# Side-chain changes in a minibinder against an Inovirus Gp2 family protein

The target is a bacterial Inovirus Gp2 family protein: MLSLSGPYHNAYYLQRCQDTIDRALETHPRLMAVRIDLRFPSKELATDIKAISRFIDSLKAKLKANLKAKKKEAQGKRVHDTALFYIWVREYGEQSEQAHYHLVLMLNKDAFCSLGNYQASLTCNPRPSLSVMVRQAWCSALKLGDMENHVSLVHFPKNPWYWIRAEERNSVDYKGFLERVSYLAKDRTKAYSKAARSFGCSAGGKKQTESLMPDGQ

The starting binder is: GEEEEYEEKKAMILELIANTKHIGRVFFNAYKKEKPSKAKKKQWIKDAKEIYMDELSDFAKEFGIDPEKYKDLVEYARRELLDFVKELKRELQ

Folding the sequences together gives this model.
Amino acid sequence: MLSLSGPYHNAYYLQRCQDTIDRALETHPRLMAVRIDLRFPSKELATDIKAISRFIDSLKAKLKANLKAKKKEAQGKRVHDTALFYIWVREYGEQSEQAHYHLVLMLNKDAFCSLGNYQASLTCNPRPSLSVMVRQAWCSALKLGDMENHVSLVHFPKNPWYWIRAEERNSVDYKGFLERVSYLAKDRTKAYSKAARSFGCSAGGKKQTESLMPDGQ
Amino acid sequence: GEEEEYEEKKAMILELIANTKHIGRVFFNAYKKEKPSKAKKKQWIKDAKEIYMDELSDFAKEFGIDPEKYKDLVEYARRELLDFVKELKRELQ
Repeated sequence: MLSLSGPYHNAYYLQRCQDTIDRALETHPRLMAVRIDLRFPSKELATDIKAISRFIDSLKAKLKANLKAKKKEAQGKRVHDTALFYIWVREYGEQSEQAHYHLVLMLNKDAFCSLGNYQASLTCNPRPSLSVMVRQAWCSALKLGDMENHVSLVHFPKNPWYWIRAEERNSVDYKGFLERVSYLAKDRTKAYSKAARSFGCSAGGKKQTESLMPDGQ
Repeated sequence: GEEEEYEEKKAMILELIANTKHIGRVFFNAYKKEKPSKAKKKQWIKDAKEIYMDELSDFAKEFGIDPEKYKDLVEYARRELLDFVKELKRELQ
């Protein structure tokens, strides 16, 4: 069976990435975009192809709870909301013989301007940081009960976040971000390896009109 | 014209099918190697089917492959991917 990585597959991924970034900027003109890597504790768990979906669901729930807590603490001050926009790549590495995920998360910068405190051992007082919520969500997705023994399963790369503005789509920072996102699509090897990648993006930030995809099809 | 547009959509669909099967085979082989239980095998196949159907739908939307206008191509892709899932299921038994 021939492995095909044709021009439409690369164009498809890049178009989905661009559309997702555009929807995120339409929803939140000031974004905090962050690169994270998700790892598995074993080869057996790395074969769970639904782990990423459970991670996204868990992180959405944690963000919602975080907003609720912020509103209770606000004493009348405005609390900024955020949607969660994401792009992920699942890669199976021939060298590691394990799958892992490379993600970009995009949030309202006015709600989360950084990953916050990385310390997993800190109490969540008054609320967990974004980095802690990401770690909690991944442990939940893997059905692991002890986050402290699994903090290394979430990796924050060097220079992991960007501040992106809708009005600055020609800036060096915006172009650097697009380059980093497009790198996720590119095959890192042209060797005839068994490495494979699959992709996913949030579609939930913006839907086509109901007339284009009615239920009951 | 219309013929060129149809041939482009056909090429896109054929590439999607081939890429989905290739990626699916790699992850399937890794999964089979871990010698999963019968219950896990059944769930994995169900999850794979859902993923491939969602990918076809998302791909069609992204490239403007209207399921009504290009019904023959979309139905062909659907059948090919479902047949692939049946093949994987047989290999896990």

All structures and changes in binding described here are predicted, not measured.

## The two binding helices

Is the binder with arginine in place of Ile23 and valine in place of Phe59 an upgrade?

No, it is a large predicted downgrade. Originally, Ile23 on helix 1 rests against target Arg197, and Phe59 on helix 2 against target Tyr12. The variant cannot be placed reliably. Charge repulsion or lost aromatic contact could be responsible.

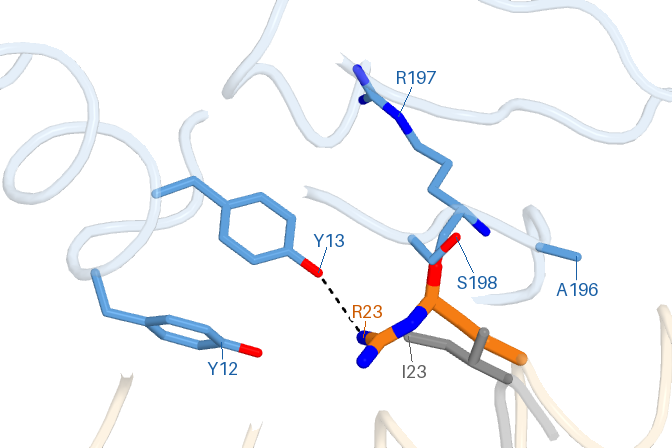
Arginine in place of Ile23 near target Arg197, with the old side chain gray, the new one orange and target residues blue. Each close-up shows one of several predicted models, with close polar atoms joined by dashes; the description keeps to bonds found in a majority of the models.

Does the binder gain or lose affinity with lysine in place of Glu15, threonine in place of Ala30, aspartate in place of Glu62 and histidine in place of Glu68?

It loses much of its predicted affinity. Glu15 had hydrogen-bonded to the backbone of target Tyr8 and His9, Ala30 met target Tyr92, and Glu62 lay against target Tyr12, Gln15 and Arg16. Glu68, in a loop, had no steady partner. With no dependable structure, no single change can be blamed.

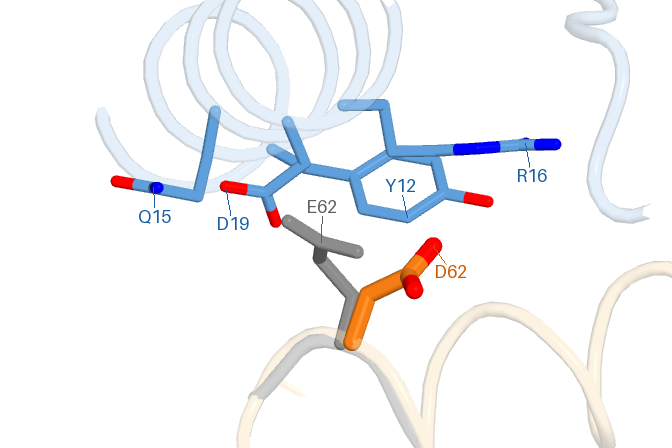
Aspartate in place of Glu62, overlaid on the earlier pose, near target Tyr12, Gln15, Arg16 and Asp19.

With leucine in place of Phe59 and glutamine in place of Glu62, is binding tighter or looser?

Neither; it is predicted to bind about as well. Leucine keeps the contact with target Tyr12, and glutamine turns a like-charge encounter with target Asp19 into a hydrogen bond. Binder Asn19, however, loses its hold on target His9, perhaps offsetting any benefit.

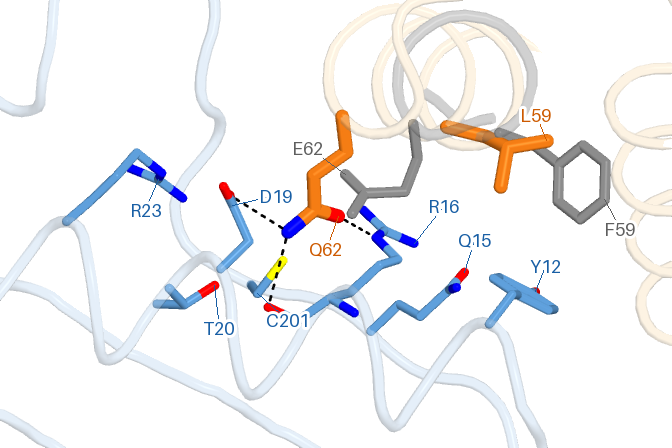
Glutamine in place of Glu62 and leucine in place of Phe59, near target Tyr12, Arg16 and Asp19.

Is methionine in place of Ile23 an upgrade?

No, the prediction is a steep downgrade, with no trustworthy placement on the target. Both side chains are nonpolar, so the spot beside target Arg197 may need isoleucine's compact, branched shape. That would also fit the arginine result.

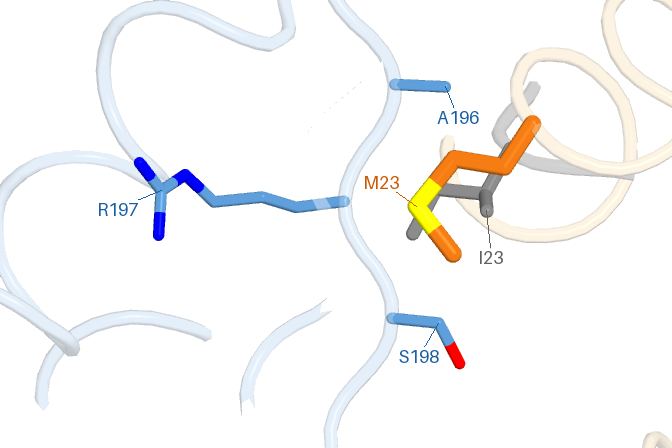
Methionine in place of Ile23, beside target Ala196, Arg197 and Ser198.

Does leucine in place of Lys61 raise or lower affinity?

It sharply lowers predicted affinity. Lys61, on helix 2, had leaned against target Gln208, and the variant finds no convincing position. Leucine may suit that polar neighbor poorly, but this contact hardly explains so large a loss.

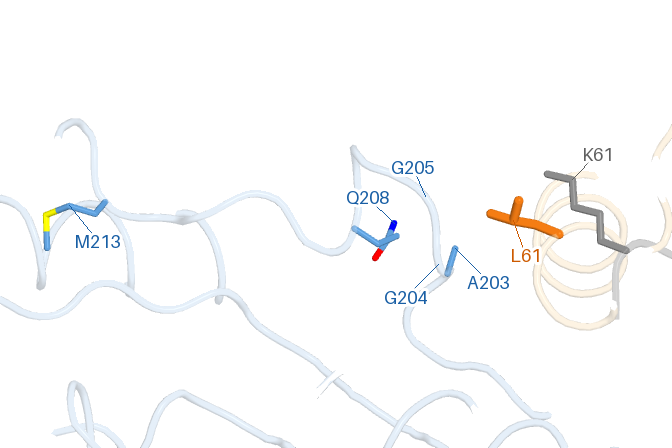
Leucine in place of Lys61, near target Gln208 and Met213.

Would lysine in place of Val26 and tyrosine in place of Phe59 tighten or loosen binding?

They are expected to loosen it greatly, and the bound arrangement becomes uncertain. Val26 had nestled against target Tyr92 and Ala196, where a long, charged side chain may fit badly. The added hydroxyl near target Tyr12 could also matter.

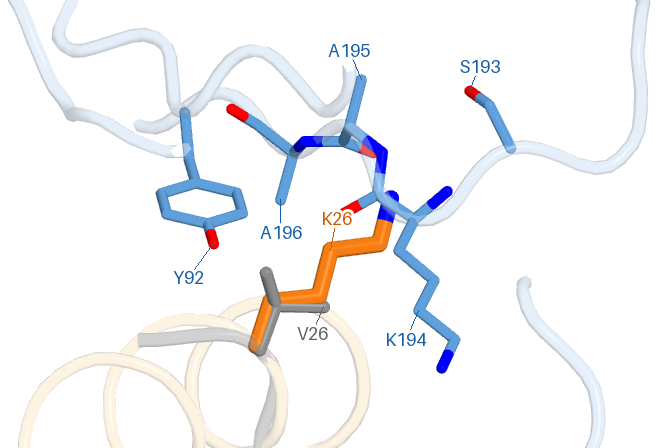
Lysine in place of Val26, overlaid on the earlier pose, near target Tyr92 and Ala196.

## Along the target's N-terminal helix

Is phenylalanine in place of His22, with arginine in place of Glu62, an upgrade?

No, more of a predicted sidegrade, so the starting binder remains the working design. Phe22 reaches target Leu4 and Arg188, whereas histidine had no lasting contact. Arg62 forms a salt bridge with target Asp19 but approaches the target's positive Arg16 and Arg23, so attraction and repulsion may cancel.

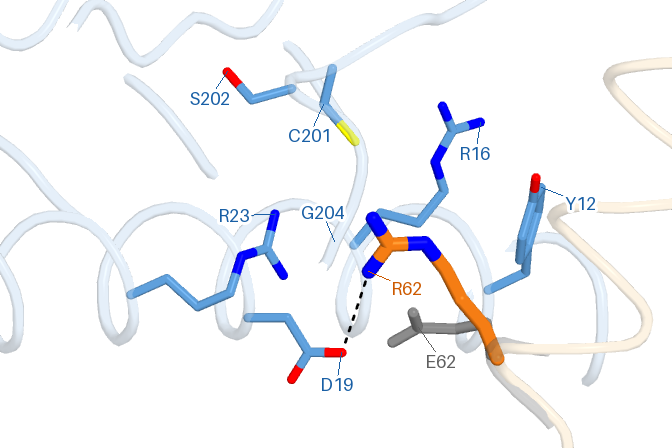
Arginine in place of Glu62, among target Tyr12, Arg16, Asp19 and Arg23.

Does the binder gain or lose affinity with valine in place of Glu62?

It gains predicted affinity and becomes the working design. Valine stays against target Tyr12 and Gln15 without bringing a negative charge near target Asp19, and binder Glu55 and Asp58 settle against that same tyrosine. The glutamine and arginine variants also removed the negative charge, so being small and nonpolar may matter too.

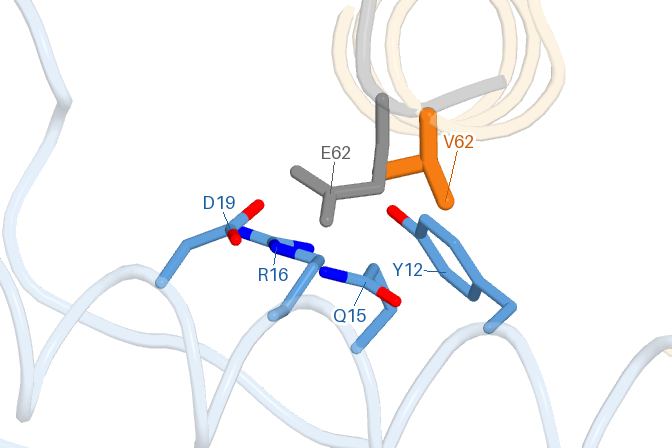
Valine in place of Glu62, near target Tyr12, Gln15, Arg16 and Asp19.

With leucine in place of Glu8, does the binder hold more tightly or more loosely than the working design?

Neither; modelled binding is about the same, and Glu8 stays. Leucine sits against target Tyr8, which glutamate only grazed, but closer contact at this end of helix 1 seems to add little.

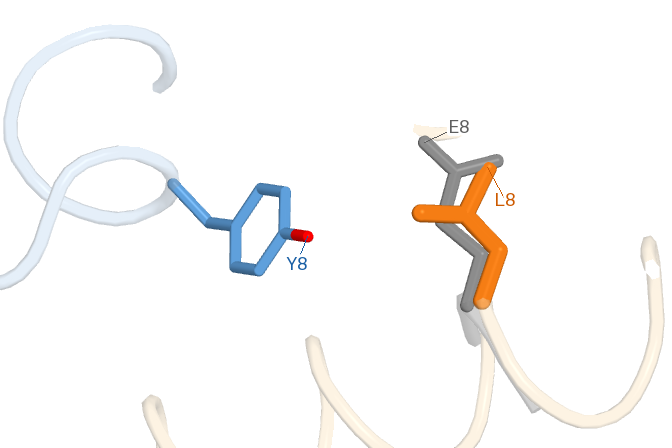
Leucine in place of Glu8, beside target Tyr8.

Is isoleucine in place of Phe63 an upgrade?

No, a predicted downgrade. The phenylalanine ring spans target Tyr8, Ala11 and Tyr12, while isoleucine reaches only Tyr12. Binder Asp58 also loses packing with target Tyr12 and Arg16. The shorter, branched side chain probably covers too little of this helix face.

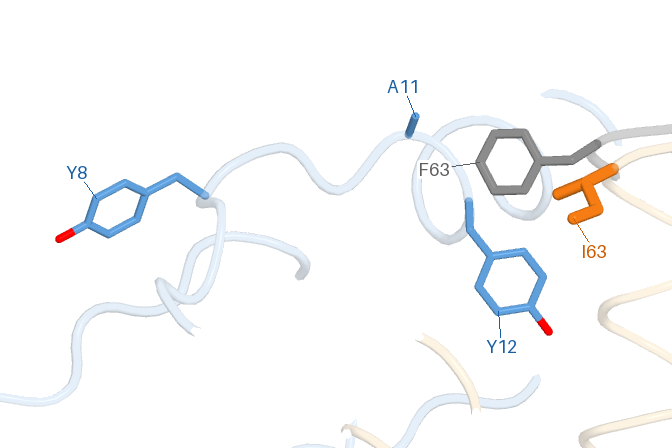
Isoleucine in place of Phe63, near target Tyr8, Ala11 and Tyr12.

Is affinity gained or lost with arginine in place of Glu55?

A great deal is predicted to be lost. Glu55 lies against target Tyr12 and forms a salt bridge with target Arg16. Arginine trades these for hydrogen bonds to target His9 and Tyr13. A long, positive side chain is plausibly unwelcome so near the target's arginine.

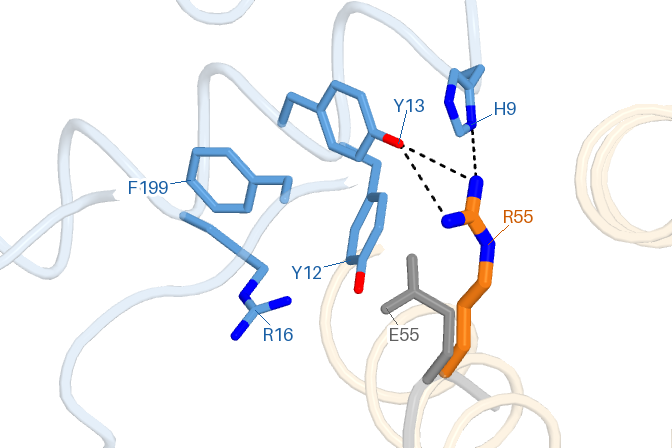
Arginine in place of Glu55, near target His9, Tyr12, Tyr13 and Arg16.

Is binding tighter or looser with serine in place of Ala11, isoleucine in place of Met12, leucine in place of Glu15 and phenylalanine in place of Tyr31?

Neither; computed binding is similar, and the changes are set aside. Binder positions 11, 12 and 15 lose steady contact around target Tyr8, backbone hydrogen bonds included, while Phe31 still meets target Thr47. Either those lost contacts are dispensable or something else compensates.

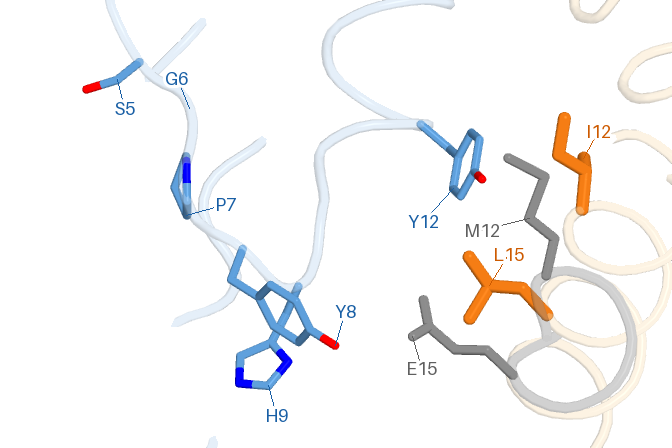
Leucine in place of Glu15 and isoleucine in place of Met12, near target Gly6, Tyr8 and His9.

## Around target Thr47 and Arg90

Is phenylalanine in place of Tyr31, with valine in place of Glu34, an upgrade?

Yes, a predicted upgrade, and both join the working design. Phe31 keeps its contact with target Thr47. Val34 now touches that threonine too, while staying against target Lys43 and Glu44. A less polar end to helix 1 may fit better here, though neither change is tested alone.

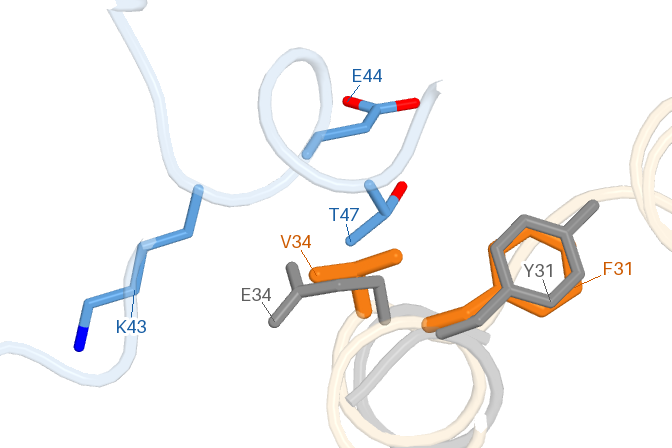
Valine in place of Glu34 and phenylalanine in place of Tyr31, near target Lys43, Glu44 and Thr47.

Does affinity rise or fall with glutamate in place of Phe27, phenylalanine in place of Val34, valine in place of Ala48 and methionine in place of Phe63?

Predicted affinity rises, and all four are carried forward. Glu27 exchanges packing against target Arg90, Tyr92 and Ala196 for a salt bridge with Arg90. Phe34 keeps valine's partners, and Val48, like alanine, only brushes target Ile49. Met63 still reaches target Tyr8 and Tyr12. The salt bridge may help, but its share cannot be separated.

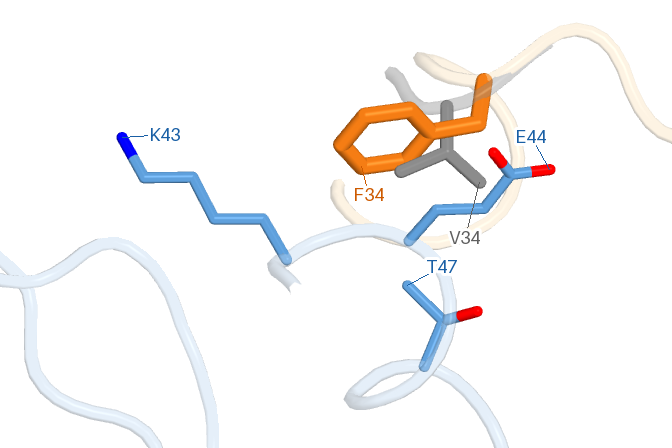
Phenylalanine in place of Val34, near target Lys43, Glu44 and Thr47.

Would binding be tighter or looser with threonine in place of Glu15, asparagine in place of Val26, and tyrosine in place of both Glu27 and Phe34?

Looser, by prediction, so the working design stands. Tyr27 hydrogen-bonds to target Arg90 and Ser198, and Tyr34 to target Glu97. However, the salt bridge to Arg90 disappears, Thr15 lacks glutamate's bonds to the target backbone, and Asn26 misses target Tyr92. These losses apparently outweigh the new bonds.

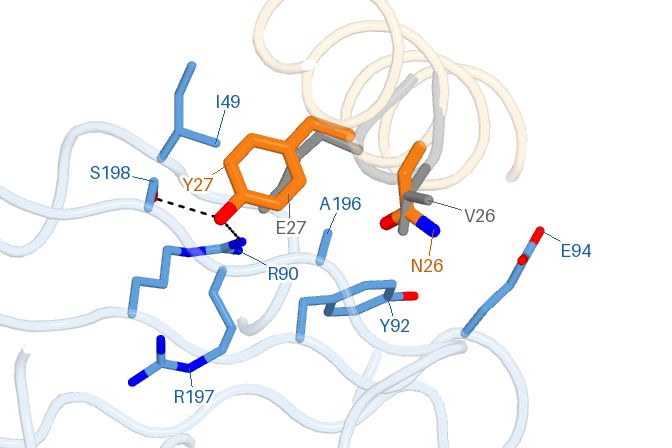
Tyrosine in place of Glu27 and asparagine in place of Val26, near target Arg90, Tyr92, Ala196 and Ser198.

## Beside target Tyr12

Is glutamine in place of Glu55 an upgrade?

No, it is a predicted sidegrade and is not kept. Glu55 here hydrogen-bonds to target Tyr12, whereas glutamine only skims that residue and target His9. Binder Asp58 picks up a hydrogen bond to the tyrosine, which may compensate.

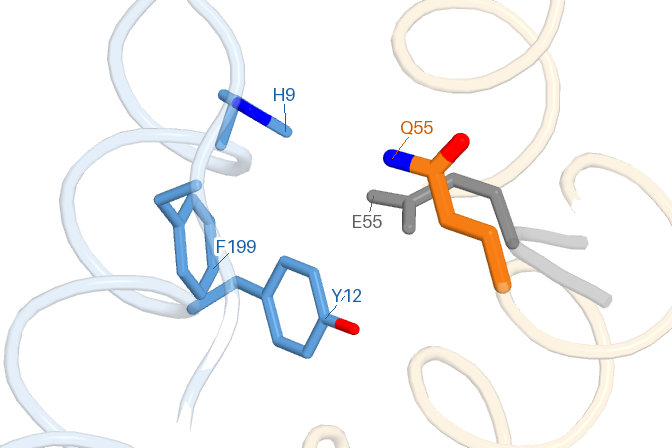
Glutamine in place of Glu55, near target His9, Tyr12 and Phe199.

## The whole interface

The best design carries Glu27, Phe31, Phe34, Val48, Val62 and Met63. It is predicted to bind far better than the starting binder, with a confidently modelled interface.

Its sequence is: GEEEEYEEKKAMILELIANTKHIGRVEFNAFKKFKPSKAKKKQWIKDVKEIYMDELSDFAKVMGIDPEKYKDLVEYARRELLDFVKELKRELQ

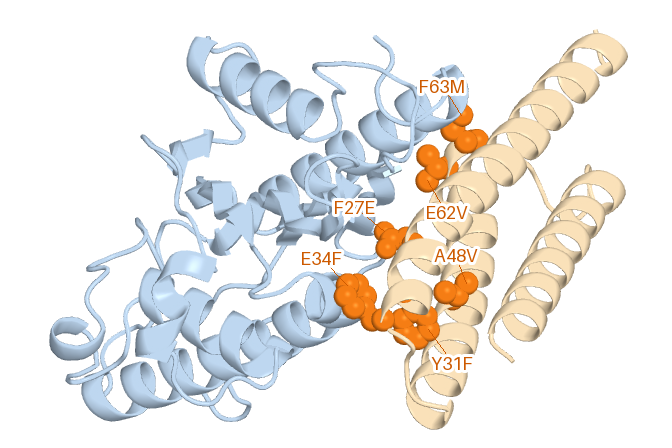
The final complex, with the target pale blue, the binder pale orange and side chains that differ from the start as orange spheres.

What does this target want from a binder?

On helix 1, the predictions favor branched, nonpolar Ile23 against target residues 196 to 198 and, less certainly, Val26 against target Tyr92. They also favor nonpolar side chains at 31 and 34 around target Thr47, and glutamate at 27 opposite target Arg90, though only as parts of combined changes.

On helix 2, they favor a nonpolar cluster around target Tyr12: phenylalanine or perhaps leucine at 59, valine at 62, and phenylalanine or methionine at 63, long enough to reach target Tyr8. Position 55 accepts glutamate or glutamine, and Lys61 is best retained.

The predictions argue against methionine at 23, arginine at 55, leucine at 61 and isoleucine at 63, and against assuming that a new hydrogen bond repays the contacts given up for it.